Side-chain recognition between a minibinder and a Legionella deaminase-like protein

A surface that mixes exposed nonpolar side chains with charges and open backbone groups poses a double problem: a partner must cover the greasy parts while compensating the polar ones for the water they lose. The site considered here, formed by loops and helices of a glucosamine-6-phosphate deaminase-like protein from Legionella, is such a surface.

Target sequence: MIPIIPEEKWLNFLKDHPLWIPPNSKTIILAPHPDDETLGAGGLIVDLRKKNIDVIIIAVTDGENAYKDMTGLRQIRQKEQEKALQKLGIAKSNIIRLQLEDSAVHLAENQLEHSLLPFINSHTNLIAPWIGDFHSDHEAAGRVAVKIANYLKINLIFYFFWTWHRSTISAISHLPLSIYPLCANTLNLKKMAIACYSSQQRYPANNSILTKKLLKPAERQFEVFLNYKNLY

Starting minibinder, 74 residues: QKKLSDKELDELVKEYKKEFKKFIKKKGVKNPSEAEFYRVLVEFVRKEGLSHLQVWEQDKLYKKFEKLKKKLFK

Folding the sequences together gives this model.
């Protein structure tokens, strides 16, 4: 897949955005598919865990429908995510698998909401995909996160993946985006975690989803976030 | 989950071509740019709910949009 905006244009657009200071309290990150949390927020995860901040990864789906007619992908992707997240400082017991159906999260938004509520209190920071991230599962998870943040008055922060490949700059230039810089050690750990997702990069051969071009935004020396409170 | 045939993807490209031609006509644009092509495309993708397609179907579809772009902009 070819991104419609080359990475250099994204970097030029992003370079002047304000810095973001991450939350120092319990953090819950929604991952519609195994890898989303690593690609969008892997550096943030490393840094929070170095500070001994509790981080829970909600694996919304197991990404089991990523390839047409590929059996056993659910178990493969679960193992890949466990290995990747361990490199980022996340224990297996802090990965909560909801096993909602891949490509059908929009049909289960009430179930997603009810599954999340037991993990959330007034001090929880919720991190979710942007509600317009050009993938129905990302968009559904983002909508549920908005609903929860509005009812419980908690912090909500968005991350992005498909936006970097399917959006124009003009479609998001009005969003109050912010930058989280990564030191070299944090970026190296993130890249090592990304490499664990073999089924998305190297297997199946010649048909993997995460091409070198699609990985470029995840390999930046920063991550991009949007604080929900800055929208309203 | 939407699963679309190659023929159904071709029909989406034809629908987008109609939308882009309407945009050109409505705005009186004599020489549309590639930036305008992609701007209208983002709106079409959202309107048609194409984020519900499987990733491999979206990849095929965007390749077809690139072929259309090459034809329109010579």
């Amino acid at each position: 897949m070819i991104p419609i905006i080359p990475e250099e244009k994204w970097l030029n657009f992003l370079k002047d955005h304000p810095l973001w200071i991450p939350p120092n309290s319990k953090t819950i990150i929604l991952a519609p598919h195994p890898d989303d949390e690593t690609l969008g927020a892997g550096g943030l995860i490393v840094d929070l865990r170095k500070k001994n901040i509790d981080v829970i990864i909600i694996a919304v789906t197991d990404g089991e429908n990523a390839y047409k007619d590929m059996t056993g992908l659910r178990q493969i992707r679960q193992k890949e995510q466990e290995k990747a997240l361990q490199k980022l400082g996340i224990a297996k017991s802090n990965i909560i698998r909801l096993q909602l159906e891949d490509s059908a999260v929009h049909l289960a938004e009430n179930q997603l909401e009810h599954s999340l509520l037991p993990f959330i209190n007034s001090h929880t920071n919720l991190i979710a995909p942007w509600i317009g991230d050009f993938h129905s599962d990302h968009e559904a998870a983002g909508r549920v996160a908005v609903k929860i943040a509005n009812y419980l008055k908690i912090n909500l922060i968005f991350y992005f993946f498909w936006t970097w490949h399917r959006s124009t700059i003009s479609a998001i230039s009005h969003l109050p985006l912010s930058i989280y810089p990564l030191c070299a050690n944090t970026l190296n750990l993130k890249k090592m975690a990304i490499a664990c997702y073999s089924s998305q990069q190297r297997y199946p051969a010649n048909n993997s989803i995460l091409t070198k071009k699609l990985l470029k935004p995840a390999e930046r020396q920063f991550e991009v976030f949007l604080n929900y409170k800055n929208l309203y | 989950q939407k699963k679309l045939s190659d023929k159904e993807l071709d029909e989406l490209v034809k629908e987008y071509k109609k939308e882009f031609k309407k945009f050109i006509k409505k705005k009186g644009v004599k020489n549309p740019s590639e930036a305008e092509f992609y701007r209208v495309l983002v709106e079409f993708v959202r309107k048609e709910g194409l984020s519900h397609l499987q990733v491999w179907e979206q990849d095929k579809l965007y390749k077809k949009f690139e072929k259309l772009k090459k034809k329109l902009f010579k």

All structures and outcomes described here come from computation, not from laboratory measurement. Each variant is made from, and compared with, the best design so far, called the template.

The replacement W56Q alters Trp56 in the binder's third helix, which rests against the target loop of Ala66, Tyr67 and Lys68. Predicted binding is weaker. Gln56 hydrogen-bonds to the Ala66 backbone but gives up the packing, and binder Gln54 loses its hydrogen bond to target Ser103. A polar contact apparently cannot repay the loss of the broad indole face.

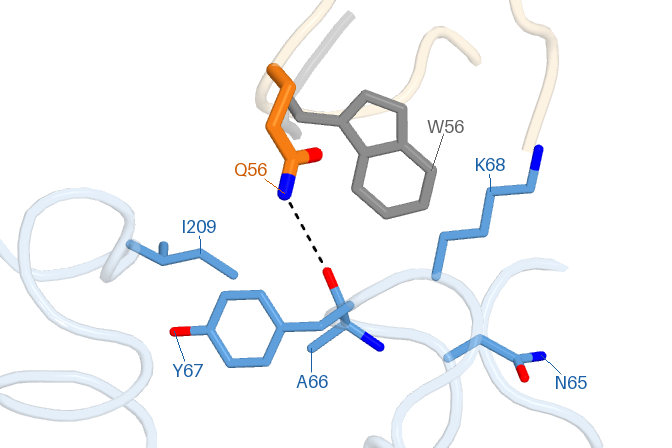
W56Q beside target Ala66, Tyr67 and Lys68, with the old side chain gray, the new one orange and target residues blue. These views use one predicted model apiece and draw its polar contacts as dashes; the text counts only contacts that most of the models share.

Q54L puts leucine in place of the binder's loop residue Gln54, the hydrogen-bond partner of target Ser103. By the model, this variant is far less likely to bind. No reliable bound arrangement emerges, so although leucine cannot make that bond, the cause remains uncertain.

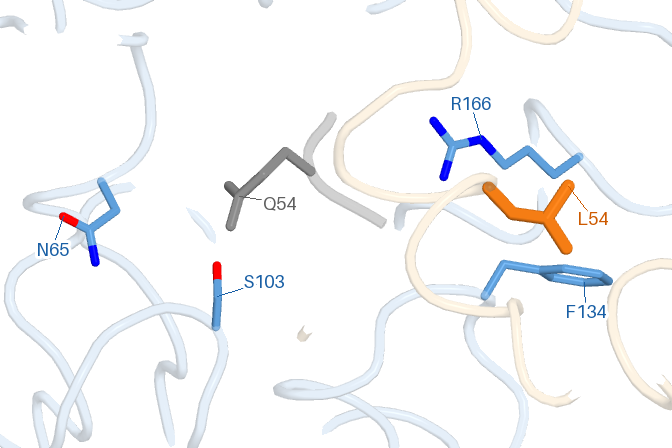
Q54L laid onto the template's pose, near target Asn65 and Ser103.

W56K and Q58P together change the third helix, where Trp56 covers the target's Tyr67 loop and Gln58 touches and hydrogen-bonds to target Arg166. The pair is predicted to impair binding severely, and the binder cannot be placed with confidence. Lysine near target Lys68 and a helix-breaking proline are both plausible causes.

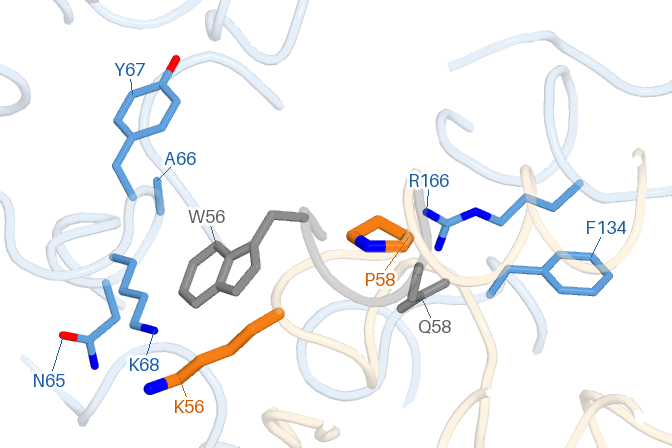
W56K and Q58P on the template's pose, with target Tyr67, Lys68 and Arg166.

S51L replaces a binder loop serine that nestles against target Phe134 and His135, hydrogen-bonds to Glu139 and pairs backbone to backbone with Ser136. The variant comes out behind in the prediction. Leucine keeps Phe134 and a bond to Ser136 but loses His135 and Glu139, while binder Val45, Gln54 and Val55 part from target Phe134, Ser103 and Trp162, respectively. The bulkier side chain, lacking a hydroxyl, probably unseats its neighbors.

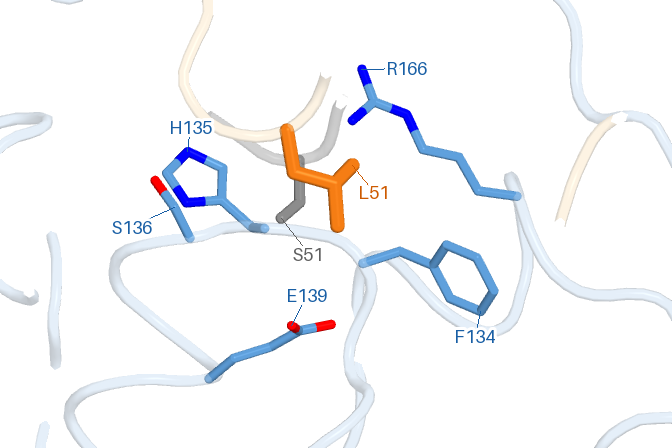
S51L among target Phe134, His135, Ser136 and Glu139.

R46A and W56A shorten two large binder side chains. Arg46, in the second helix, lies against target Gly132 and Phe134, hydrogen-bonds to the Gly132 backbone and forms a salt bridge with Glu139, while Trp56 meets the Tyr67 loop. Predicted binding is much weaker, with no dependable model of the complex. Stripping both patches likely leaves too little to hold the binder, though their shares cannot be separated.

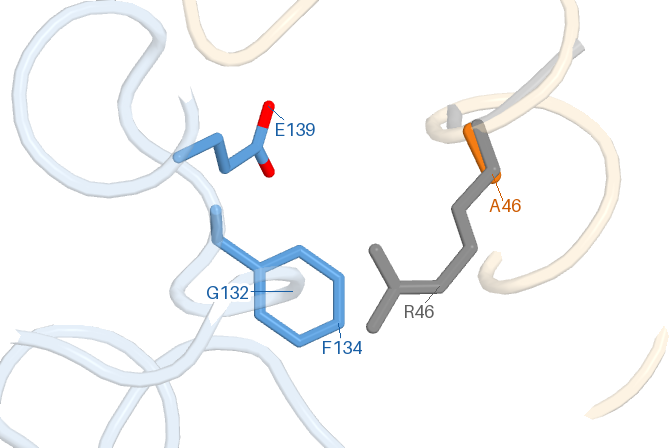
R46A superimposed on the template's pose, with target Gly132, Phe134 and Glu139.

Another variant combines R46A with D10N, at a first-helix aspartate that makes no lasting target contact. It is expected to reduce affinity greatly. Neither new residue engages the target, and binder Gln58 lets go of target Arg166. Loss of the arginine's contacts is the likelier cause, although D10N is not tested alone.

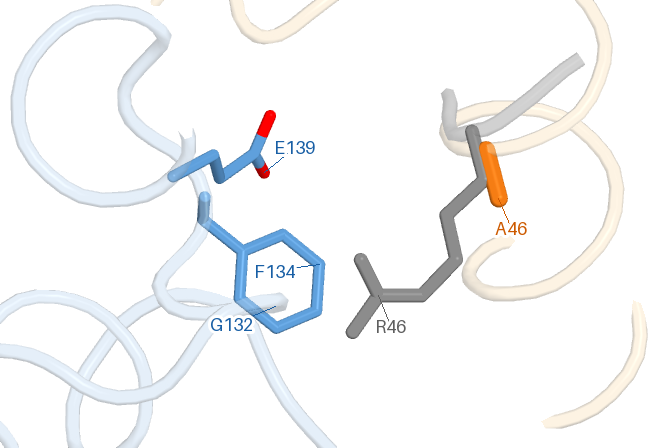
R46A with target Gly132, Phe134 and Glu139.

Q1Y changes the binder's first residue, which leans on target Ser103. The prediction is essentially unchanged, and the template stays. Tyrosine touches the same serine, while binder Gln58 loses contact with target Arg166, suggesting that this contact is dispensable.

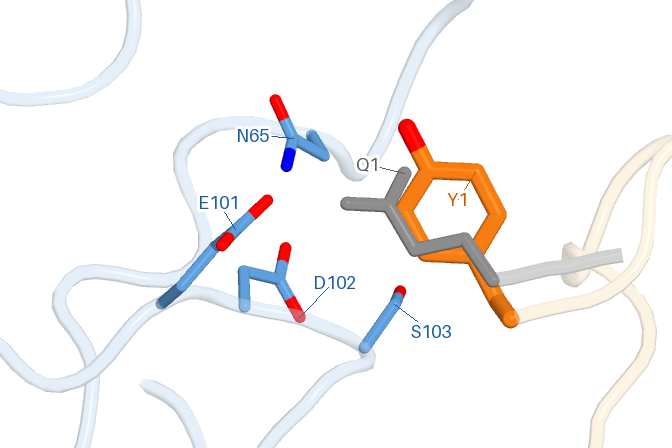
Q1Y near target Glu101, Asp102 and Ser103.

A35E adds a negative charge to the binder's second helix, where Ala35 has no persistent target partner. This variant comes out ahead in the prediction and becomes the template. Glu35 has no steady partner either, so the contacts do not explain the gain.

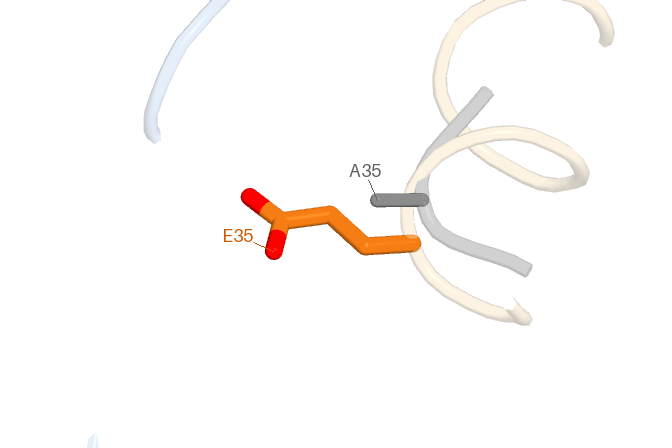
A35E, with no target residue close enough to be drawn.

Q54L is now made on the template carrying Glu35, where Gln54 still hydrogen-bonds to target Ser103. Predicted binding stays about level, and the replacement is not kept. Leucine only grazes the serine. Given the earlier large setback, the cost of this replacement seems to depend on the surrounding design, and the bond cannot be called essential.

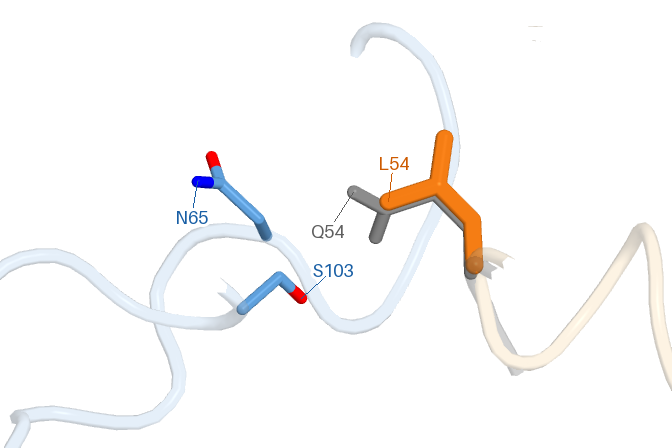
Q54L beside target Asn65 and Ser103.

R46V and Y62N replace the binder arginine at target Gly132 and Phe134 and the third-helix tyrosine lying against target Arg166. The variant falls far behind in the prediction and finds no convincing position on the target. Valine cannot supply arginine's hydrogen bond, and asparagine offers less surface than tyrosine; either may contribute.

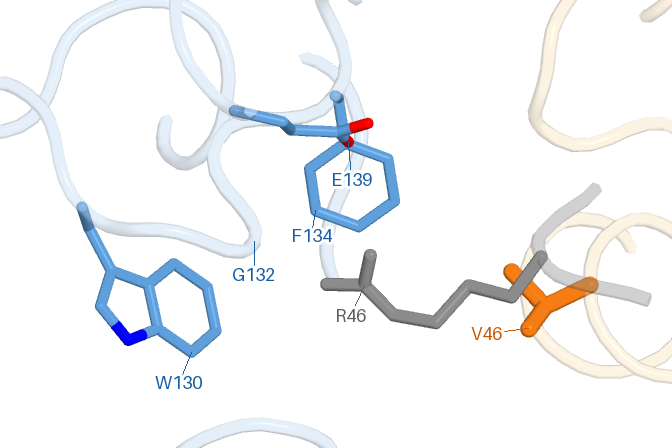
R46V laid onto the template's pose, near target Gly132, Phe134 and Glu139.

W56L exchanges the binder's indole on target Ala66, Tyr67 and Lys68 for a smaller aliphatic group. The replacement is predicted to impair binding. Leucine touches target Tyr67 and Ile209, the bond from binder Gln54 to target Ser103 disappears, and binder Lys3 comes near the like charge of target Lys68. As with glutamine, incomplete coverage of the loop is the likely weakness.

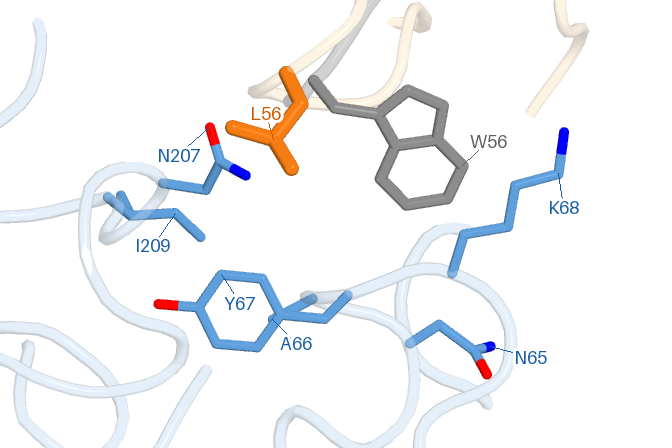
W56L with target Ala66, Tyr67, Lys68 and Ile209.

K3Y replaces Lys3 in the binder's opening loop, which has no stable target contact in the template. The model rates this variant more likely to bind, and Tyr3 joins Glu35 in the template. The ring settles against target Lys68, plausibly adding buried surface while removing a potential repulsion between lysines.

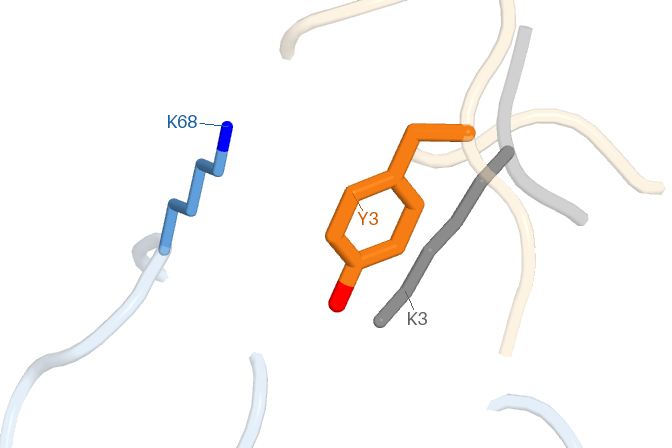
K3Y beside target Lys68.

Y38F and R46E both fall in the binder's second helix, where Tyr38 contacts target Ile4 and Arg46 contacts target Gly132 and Phe134. Affinity is expected to drop sharply, and no trustworthy complex results. The charge reversal is the stronger suspect, since it would put a carboxylate near target Glu139, but the replacements are not separated.

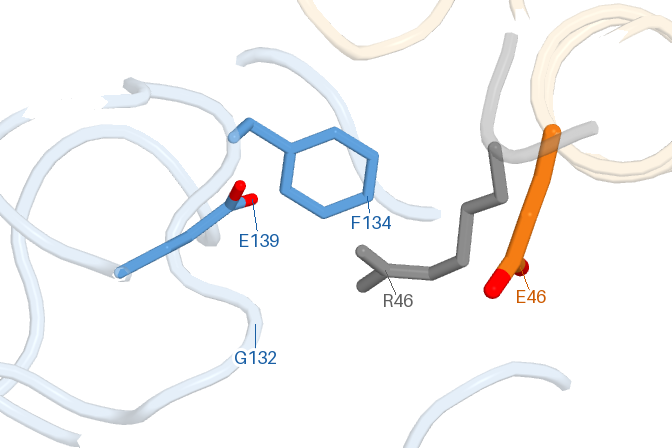
R46E on the template's pose, with target Gly132, Phe134 and Glu139.

D6E and V42S alter a first-helix aspartate without steady contacts and a second-helix valine seated on target Phe134 and Ser167. Predicted binding is far weaker. Glu6 stays free and Ser42 merely brushes target Phe134 and Arg166. Binder Glu35 gains contact with target Thr168, and both it and binder Arg39 hydrogen-bond to target Ser170, yet these additions apparently cannot offset the lost nonpolar packing.

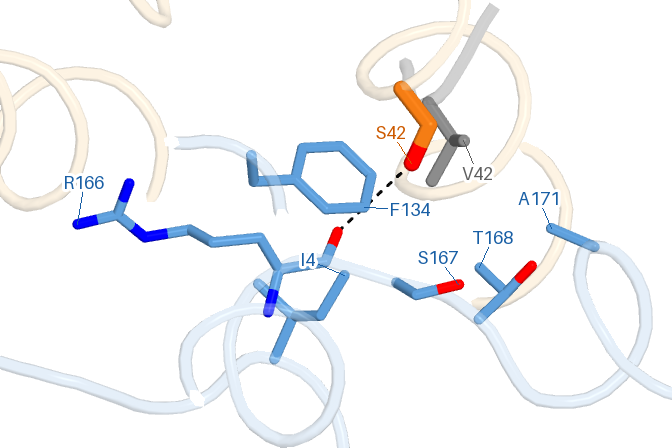
V42S among target Phe134, Arg166 and Ser167.

Q1S and Y38L change binder Gln1, which has no regular contact in this template, and Tyr38, which rests on target Ile4. The pair is expected to enhance affinity, and both are kept. Ser1 remains free, Leu38 still meets Ile4, and binder Arg39 gains a hydrogen bond to target Ser170. A compact aliphatic side chain may let the helix sit better, though neither replacement can be credited alone.

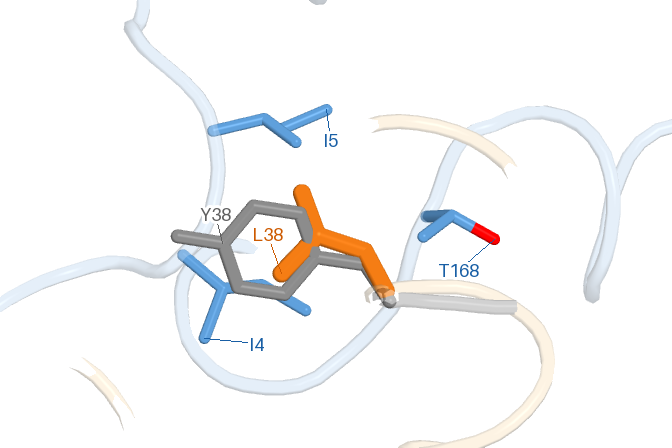
Y38L near target Ile4, Ile5 and Thr168.

V42F and W56I enlarge the binder valine on target Phe134 and Ser167 and shrink the tryptophan on the Tyr67 loop. By the model, binding becomes much less likely, and the binder's placement is unresolved. Crowding at position 42 and poorer loop coverage at position 56 are both reasonable explanations.

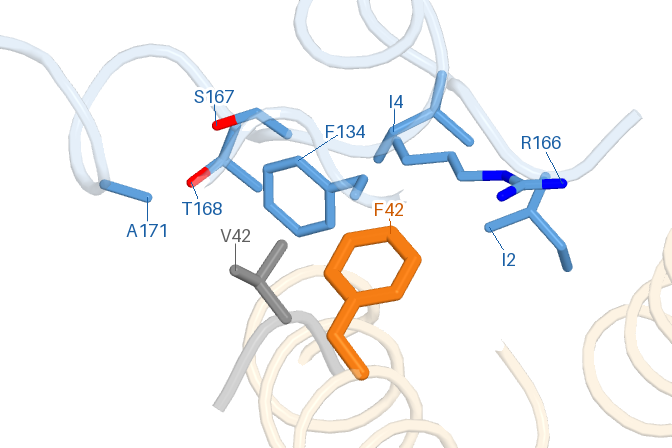
V42F superimposed on the template's pose, near target Ile4, Phe134 and Ser167.

The best design of the series carries Q1S, K3Y, A35E and Y38L, and its predicted binding is far stronger than that of the start, with a confidently modelled interface.

Final sequence: SKYLSDKELDELVKEYKKEFKKFIKKKGVKNPSEEEFLRVLVEFVRKEGLSHLQVWEQDKLYKKFEKLKKKLFK

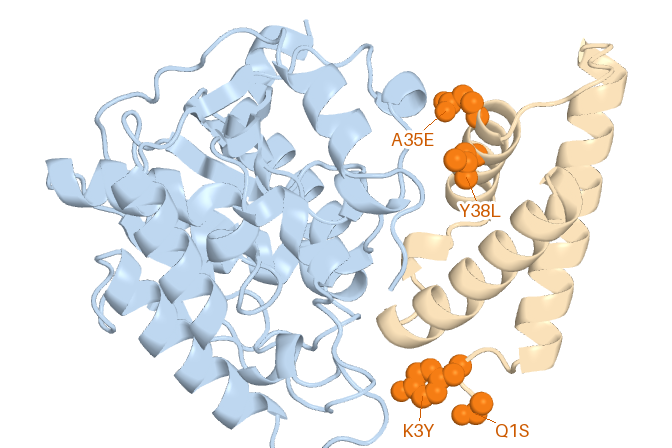
The final complex, with the target pale blue, the binder pale orange and side chains that differ from the start as orange spheres.

Against this target, the predictions favor a binder that surrounds target Phe134 with compact nonpolar side chains, Val42 and Val45, and with polar ones that also reach target Glu139, the long cationic Arg46 and the small Ser51. They favor broad aromatic faces on the target's Ala66 to Lys68 loop, supplied by Trp56 and Tyr3. Leucine at binder position 38 suits target Ile4, at least alongside Ser1, and glutamate is preferred to alanine at 35 for no evident structural reason.

The predictions disfavor smaller side chains at binder position 56 and a bulky nonpolar one at 51. Every variant that gives up Arg46 or Val42 falls far behind in the model, although each also carries a second replacement. New hydrogen bonds, where they come at the price of close packing, are predicted to be a poor exchange.